Target, a VTC domain-containing protein: MQNQGYTELKGRRYERKFLPYTMSRGQVESLLMRNTFAFRSAYVPRQVNNIYFDTPGFDCYYANLFGIGYRWKVRIRWYGNLFGYVSKPVLELKIKHGYSGSKKSFLLAPMSIDKDHFDGSKLMEVFENENIPDEIRLKLESLQPVLLNSYIRSYFISRNGLFRATVDDQLSYFQVRPTWNQFHFPMKEDNKTVLEIKYNLEYDDQAPEITRQFPFRMEKNSKFVSGMSLFKGDIPL

Starting minibinder: LTETIQLFLQHVDGKLSEDEHIEALAKRYFELKEEIAAAKAAGDEDAYLDAEDEKDDVEDIIDLDIRSSAEFEARRANN

All structures and binding effects were computed, not measured.

## Mutant 1: E59W, D63L

Before E59W and D63L, binder Glu59 grazed target Lys103, while binder Asp63 hydrogen-bonded through its backbone to target Tyr79 and lay near the like-charged Glu92. The mutant was predicted to bind more weakly than the starting design. It could not be placed reliably on the target, so no contacts explained the cost of trading these acids for hydrophobic residues.

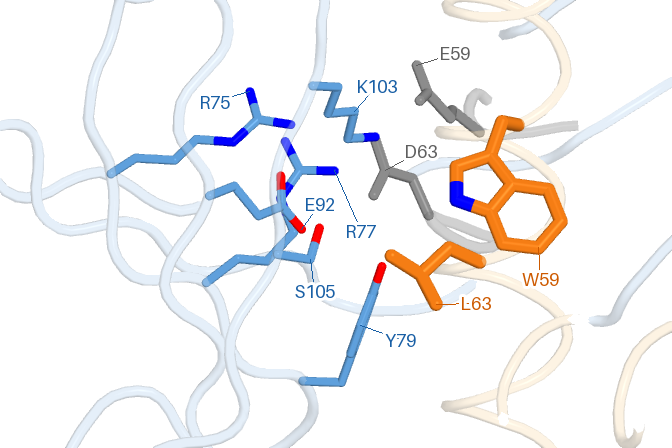
D63L and E59W laid onto the earlier pose, with old side chains gray, new ones orange, and target residues, including Tyr79, Glu92 and Lys103, blue. In every panel, a dashed line is a polar contact in that particular model; the text follows the consensus of the predictions, so the two can differ.

## Mutant 2: I66M, A70Y

I66M changed a loop residue resting on target Tyr79, and A70Y a helix 4 residue at the edge of target Leu107. The pair was predicted to be neutral. Binder Met66 only brushed target Lys88, and binder Tyr70 found no lasting partner, so the added bulk apparently went unused.

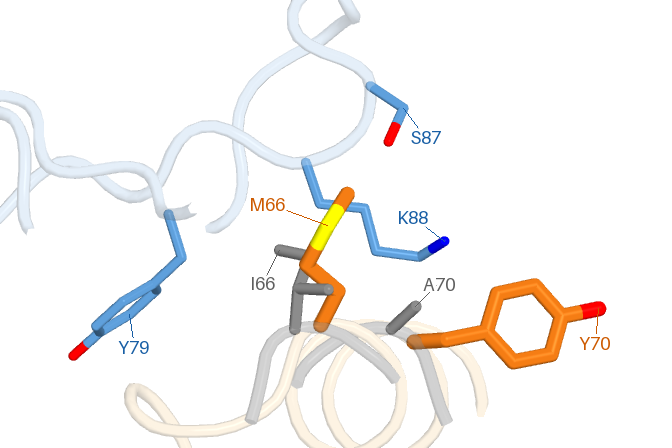
I66M and A70Y near target Tyr79 and Lys88, with the old binder laid onto the new pose.

## Mutant 3: D56Q, L64Y

In helix 3, D56Q replaced an acid salt-bridged to target Lys10. L64Y replaced a leucine that lay against target Tyr43 and Tyr155 and bonded through its backbone to Arg46. Predicted binding hardly changed, and the starting design stayed in place. Binder Gln56 skimmed target Arg13, while binder Tyr64 lay against target Tyr79 and Lys88, perhaps offsetting the contacts given up.

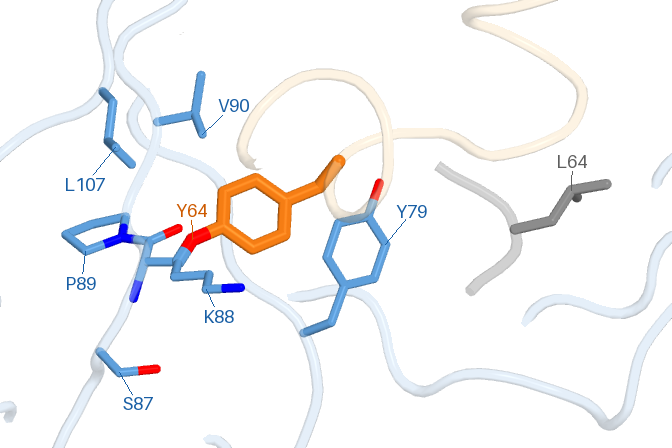
L64Y near target Tyr79 and Lys88, with the old binder laid onto the new pose.

## Mutant 4: D53T, I61F, L64N

D53T, I61F and L64N all fell in helix 3. Binder Asp53 had touched target Arg12 and hydrogen-bonded to its backbone, Ile61 had grazed target Tyr43 and Arg164, and Leu64 had met target Tyr43, Tyr155 and Arg46. This mutant was predicted to bind far more tightly and became the best design so far.

Binder Thr53 kept the backbone bond, Phe61 settled against target Arg164, and Asn64 retained the leucine's contacts while adding a hydrogen bond to target Tyr155. Binder Asp56 lost its salt bridge to target Lys10. Aromatic rings pack well against arginine, and amides can pair with tyrosine hydroxyls, so both may have helped, although no mutation was tested alone.

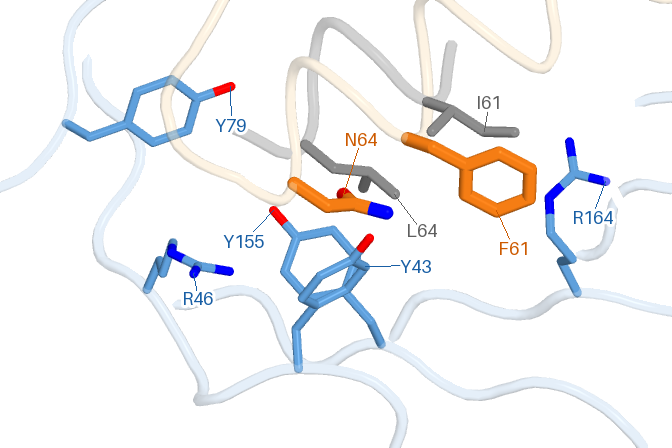
L64N and I61F with target Tyr43, Arg46, Tyr155 and Arg164.

## Mutant 5: D13E, D57N

D13E lengthened the helix 1 acid paired with target Arg40, and D57N neutralized the helix 3 acid paired with target Arg13 and Arg164. By the score, the mutant was about level with the best design so far, and it was not kept. Binder Glu13 had no stable contact, while Asn57 hydrogen-bonded to target Arg13, Arg164 and Asn200. The pose shifted, taking binder Phe8 off target Ala42 and Tyr43 but pairing binder Glu18 with target Arg46. Gains and losses probably balanced.

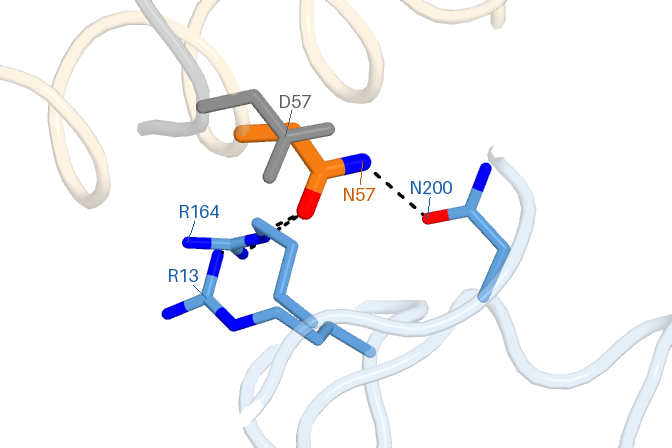
D57N with target Arg13, Arg164 and Asn200.

## Mutant 6: Q10A, S68G

Q10A trimmed a helix 1 residue with no lasting target contact, and S68G a loop residue that brushed target Val90. Together they were expected to reduce affinity. Neither new residue held a contact, although binder Asp65 gained a salt bridge to target Arg46. The contacts left the decline largely unexplained.

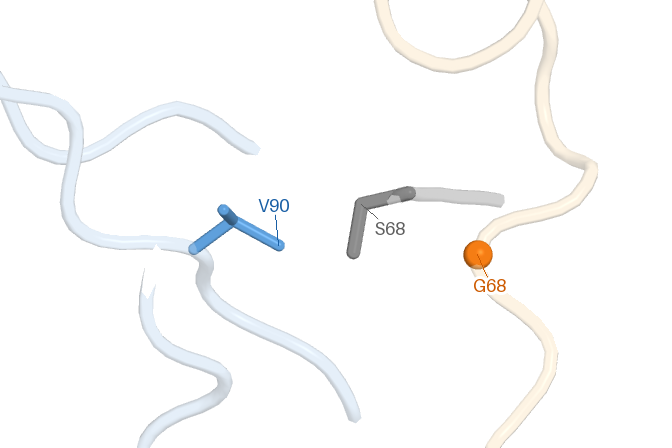
S68G beside target Val90.

## Mutant 7: V12Y, T53Q

V12Y enlarged a helix 1 valine lying against target Arg40 and Ala42, while T53Q replaced the threonine bonded to the backbone of target Arg12. The combination was predicted to be strongly deleterious. No dependable pose emerged. One or both sites may have lacked room for a larger side chain.

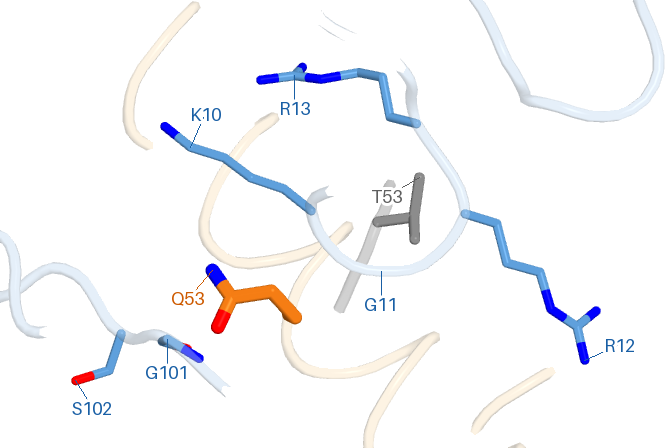
T53Q laid onto the earlier pose, near target Gly11, Arg12 and Arg13.

## Mutant 8: N64E, I66G

N64E placed an acid where asparagine had met target Tyr43, Tyr155 and Arg46, and I66G removed a loop side chain resting on target Arg46 and Tyr79. The mutations were predicted to strengthen binding, and both were carried forward.

Binder Glu64 kept the tyrosine packing and the backbone bond to target Arg46, but not the hydrogen bond to Tyr155. Binder Gly66 made only light contact, and its neighbor Asp65 gained a salt bridge to target Arg46. A more flexible loop or extra negative charge near that arginine may have helped. The same bridge had appeared in mutant 6, so it did not guarantee improvement.

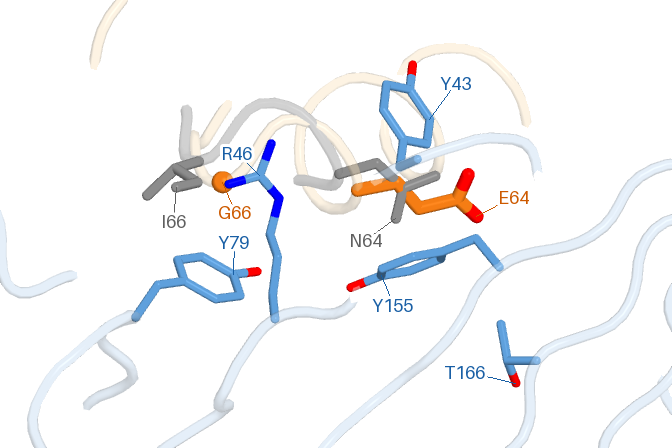
N64E and I66G with target Tyr43, Arg46, Tyr79 and Tyr155.

## Mutant 9: L1Q, D50W

L1Q altered the binder's first residue, loosely touching target Asn160, Gly161 and Leu162, and D50W replaced a helix 3 acid salt-bridged to target Arg12. The result was inferior by the score to the best design so far. Binder Gln1 remained peripheral, and Trp50 spread over target Arg12, Asn200 and Glu202. That broader contact may not have repaid the lost charge pair.

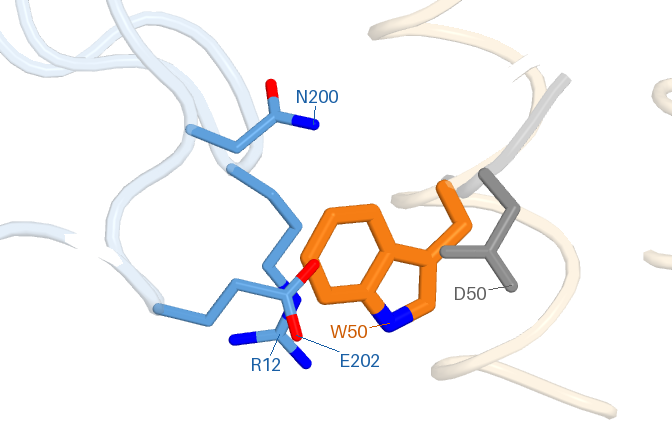
D50W with target Arg12, Asn200 and Glu202.

## Mutant 10: L9F, E64D

L9F enlarged a helix 1 leucine seated on target Ile157 and Gly161, and E64D shortened the acid lying against target Tyr43 and Tyr155. This pair was predicted to weaken binding. Both positions kept their partners, and binder Phe9 also reached target Arg40. However, binder Val12 lost contact with that arginine, and binder Phe61 lost a backbone hydrogen bond to target Tyr43, suggesting a subtly poorer fit.

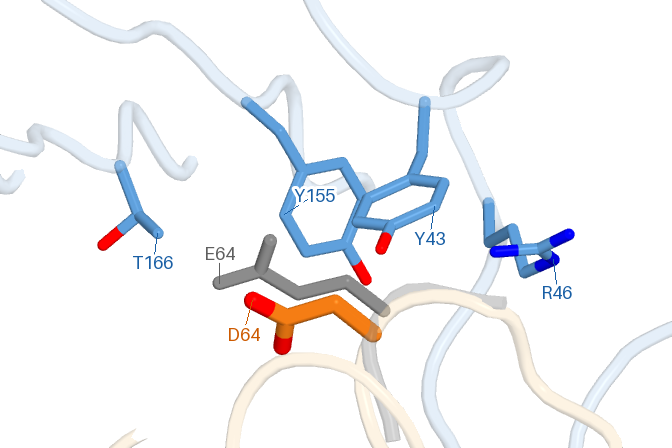
E64D with target Tyr43, Arg46 and Tyr155.

## Mutant 11: D63N, D65N

D63N and D65N turned acids at the end of helix 3 into amides. In the best design so far, Asp63 had a salt bridge to target Lys103 and a backbone bond to Tyr79, while binder Asp65 touched target Tyr43 and held Arg46 by both charge and backbone. Affinity was expected to fall. Binder Asn63 only skimmed the target, and Asn65 kept just its backbone bond. The missing salt bridges were a likely cause, apparently outweighing any relief of repulsion from target Glu92.

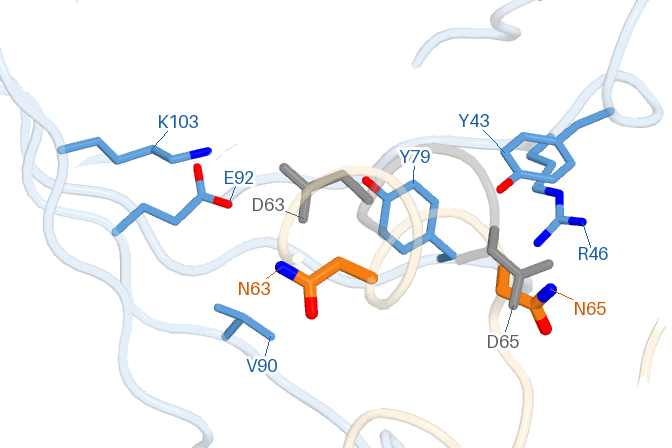
D63N and D65N with target Arg46, Tyr79, Glu92 and Lys103.

## Mutant 12: H21E, D50E

H21E replaced a helix 2 histidine that grazed target Tyr43, and D50E lengthened an acid paired with target Arg12. The mutant was predicted to bind far more weakly. Binder Glu21 hydrogen-bonded to target Tyr43, but binder Glu50 merely leaned on target Arg12, and binder Asp46 also lost its bridge to that arginine. This suggested that an acid's reach mattered as well as its charge, though H21E may have contributed.

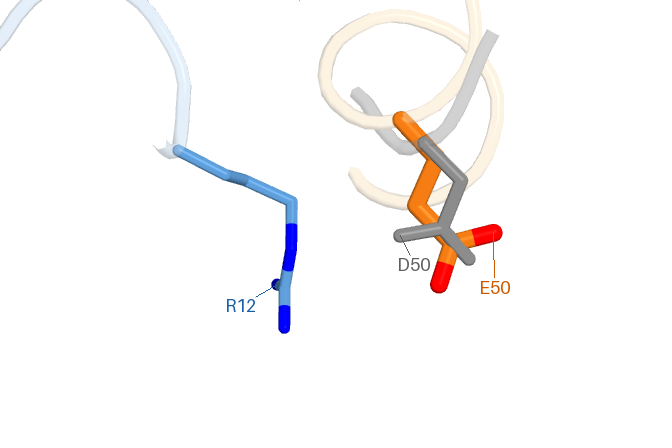
D50E beside target Arg12.

## Mutant 13: D50K, D63L, E64Q

D50K, D63L and E64Q replaced helix 3 acids that had, respectively, paired with target Arg12, paired with target Lys103, and lain against target Tyr43 and Tyr155. By the score, this mutant was far inferior. Binder Lys50 sat against target Arg12, Leu63 kept only the backbone bond to target Tyr79, and Gln64 preserved the glutamate's contacts. Losing salt bridges while setting a positive charge beside an arginine probably suited this basic surface poorly.

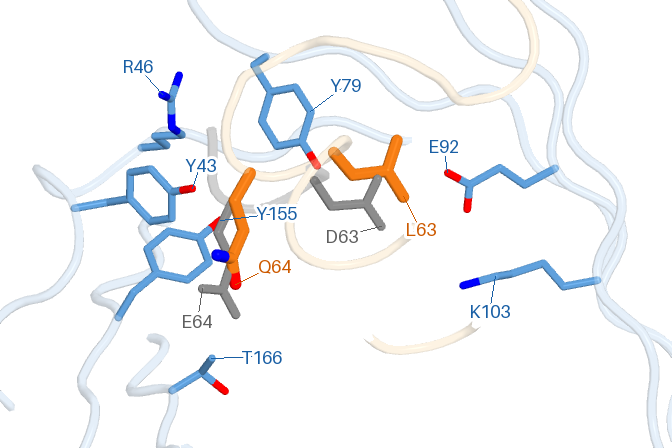
E64Q and D63L with target Tyr43, Tyr79, Lys103 and Tyr155.

## Mutant 14: F8L, E64N

F8L shrank a helix 1 residue nestled against target Ala42, Tyr43 and Ile157, and E64N restored asparagine where glutamate had met target Tyr43, Tyr155 and Arg46. The pair was expected to enhance affinity greatly, making this the best design so far.

Both residues kept the same partners. Elsewhere, binder His21 now packed against and hydrogen-bonded to target Tyr43, and binder Ile5 reached target Arg164, which lost its bridge to binder Asp60. The smaller leucine may have let helices 1 and 2 settle more closely, but its effect was not separated from that of E64N.

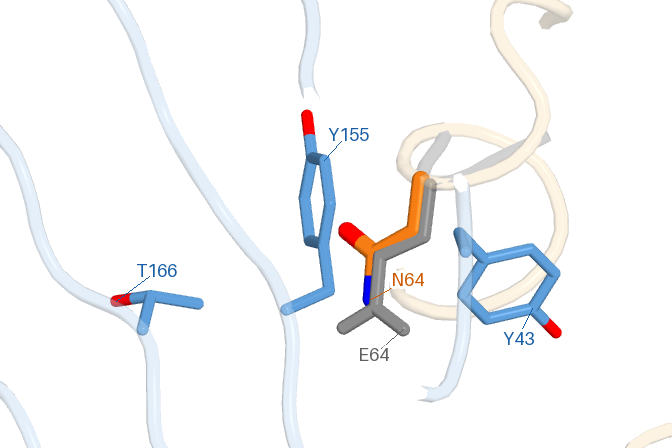
E64N with target Tyr43, Tyr155 and Thr166.

## Mutant 15: F61I, D65Y, G66A

F61I removed the ring lying on target Arg164, D65Y replaced the acid paired with target Arg46, and G66A added a methyl group near target Arg46 and Tyr79. The set was predicted to be deleterious. Binder Ala66 made firmer contact, but Ile61 scarcely reached target Arg164 and Tyr43, and binder Tyr65 touched only target Tyr43. Loosening the hold on the arginines probably cost more than the alanine supplied.

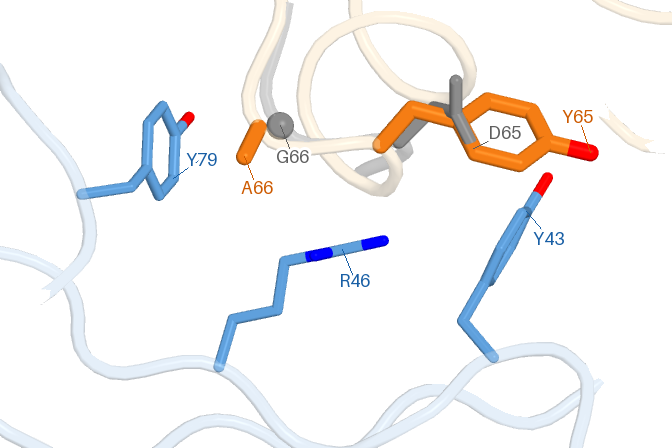
D65Y and G66A with target Tyr43, Arg46 and Tyr79.

## Mutant 16: E59Q, S69N

E59Q neutralized a helix 3 acid on the fringe of target Lys103, and S69N changed a helix 4 serine with no regular target partner. The mutations were predicted to weaken binding sharply. Binder Gln59 held no contact, and Asn69 brushed target Val90 and Leu107. Nearby, binder Ser68 and Ala70 came away from target Val90 and Ser105, respectively. Reduced charge attraction or a displaced helix 4 was possible, but the contacts did not account for so large an effect.

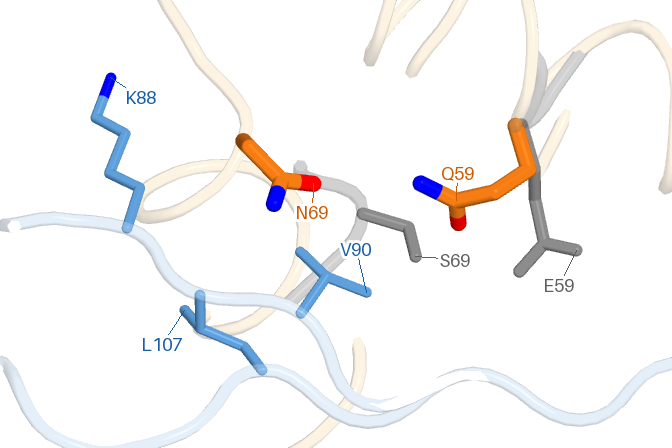
S69N and E59Q with target Lys88, Val90 and Leu107, the old binder laid onto the new pose.

## The best design overall

Mutant 14 ranked highest and was predicted to bind far more tightly than the starting design, from which it differed by F8L, D53T, I61F, L64N and I66G.

Its sequence: LTETIQLLLQHVDGKLSEDEHIEALAKRYFELKEEIAAAKAAGDEDAYLDAETEKDDVEDFIDNDGRSSAEFEARRANN

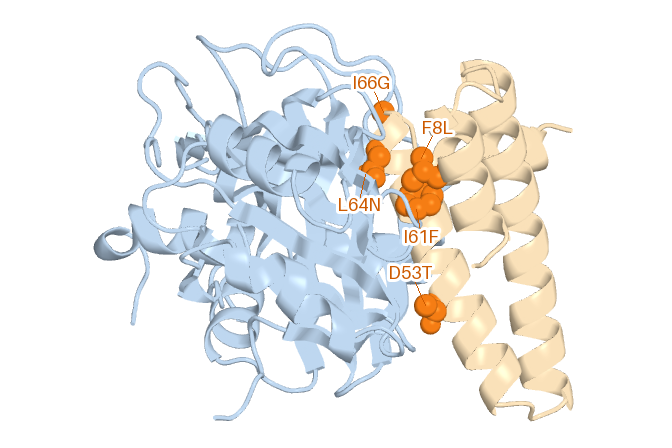
The whole final complex, with the target pale blue, the binder pale orange and side chains that differ from the start as orange spheres.

## What the predictions favored

The predictions favored an acidic helix 3 facing the target's basic residues. Binder Asp46 and Asp50 paired with target Arg12, Asp57 and Asp60 with target Arg13, Arg164 and Lys198, Asp63 with target Lys103, and Asp65 with target Arg46. Among these acids, the preferred binder had threonine at 53 against the backbone of target Arg12, an aromatic ring at 61 on target Arg164, and asparagine at 64 against target Tyr43 and Tyr155, followed by glycine at 66. On helix 1, aliphatic side chains at 5, 8, 9 and 12 covered the target patch around Ala42, Tyr43, Ile157 and Gly161, with binder His21 also engaging target Tyr43.

Because mutations always came in groups, single-position preferences remained inferences. Every mutant that altered binder Asp50, Glu59, Asp63 or Asp65 was predicted to bind more weakly, even with glutamate at 50, whereas amides at 56 and 57 appeared tolerable. The predictions argued against removing the sensitive acids, placing positive charge beside target Arg12, or putting bulky aromatics at binder positions 8, 9 and 12.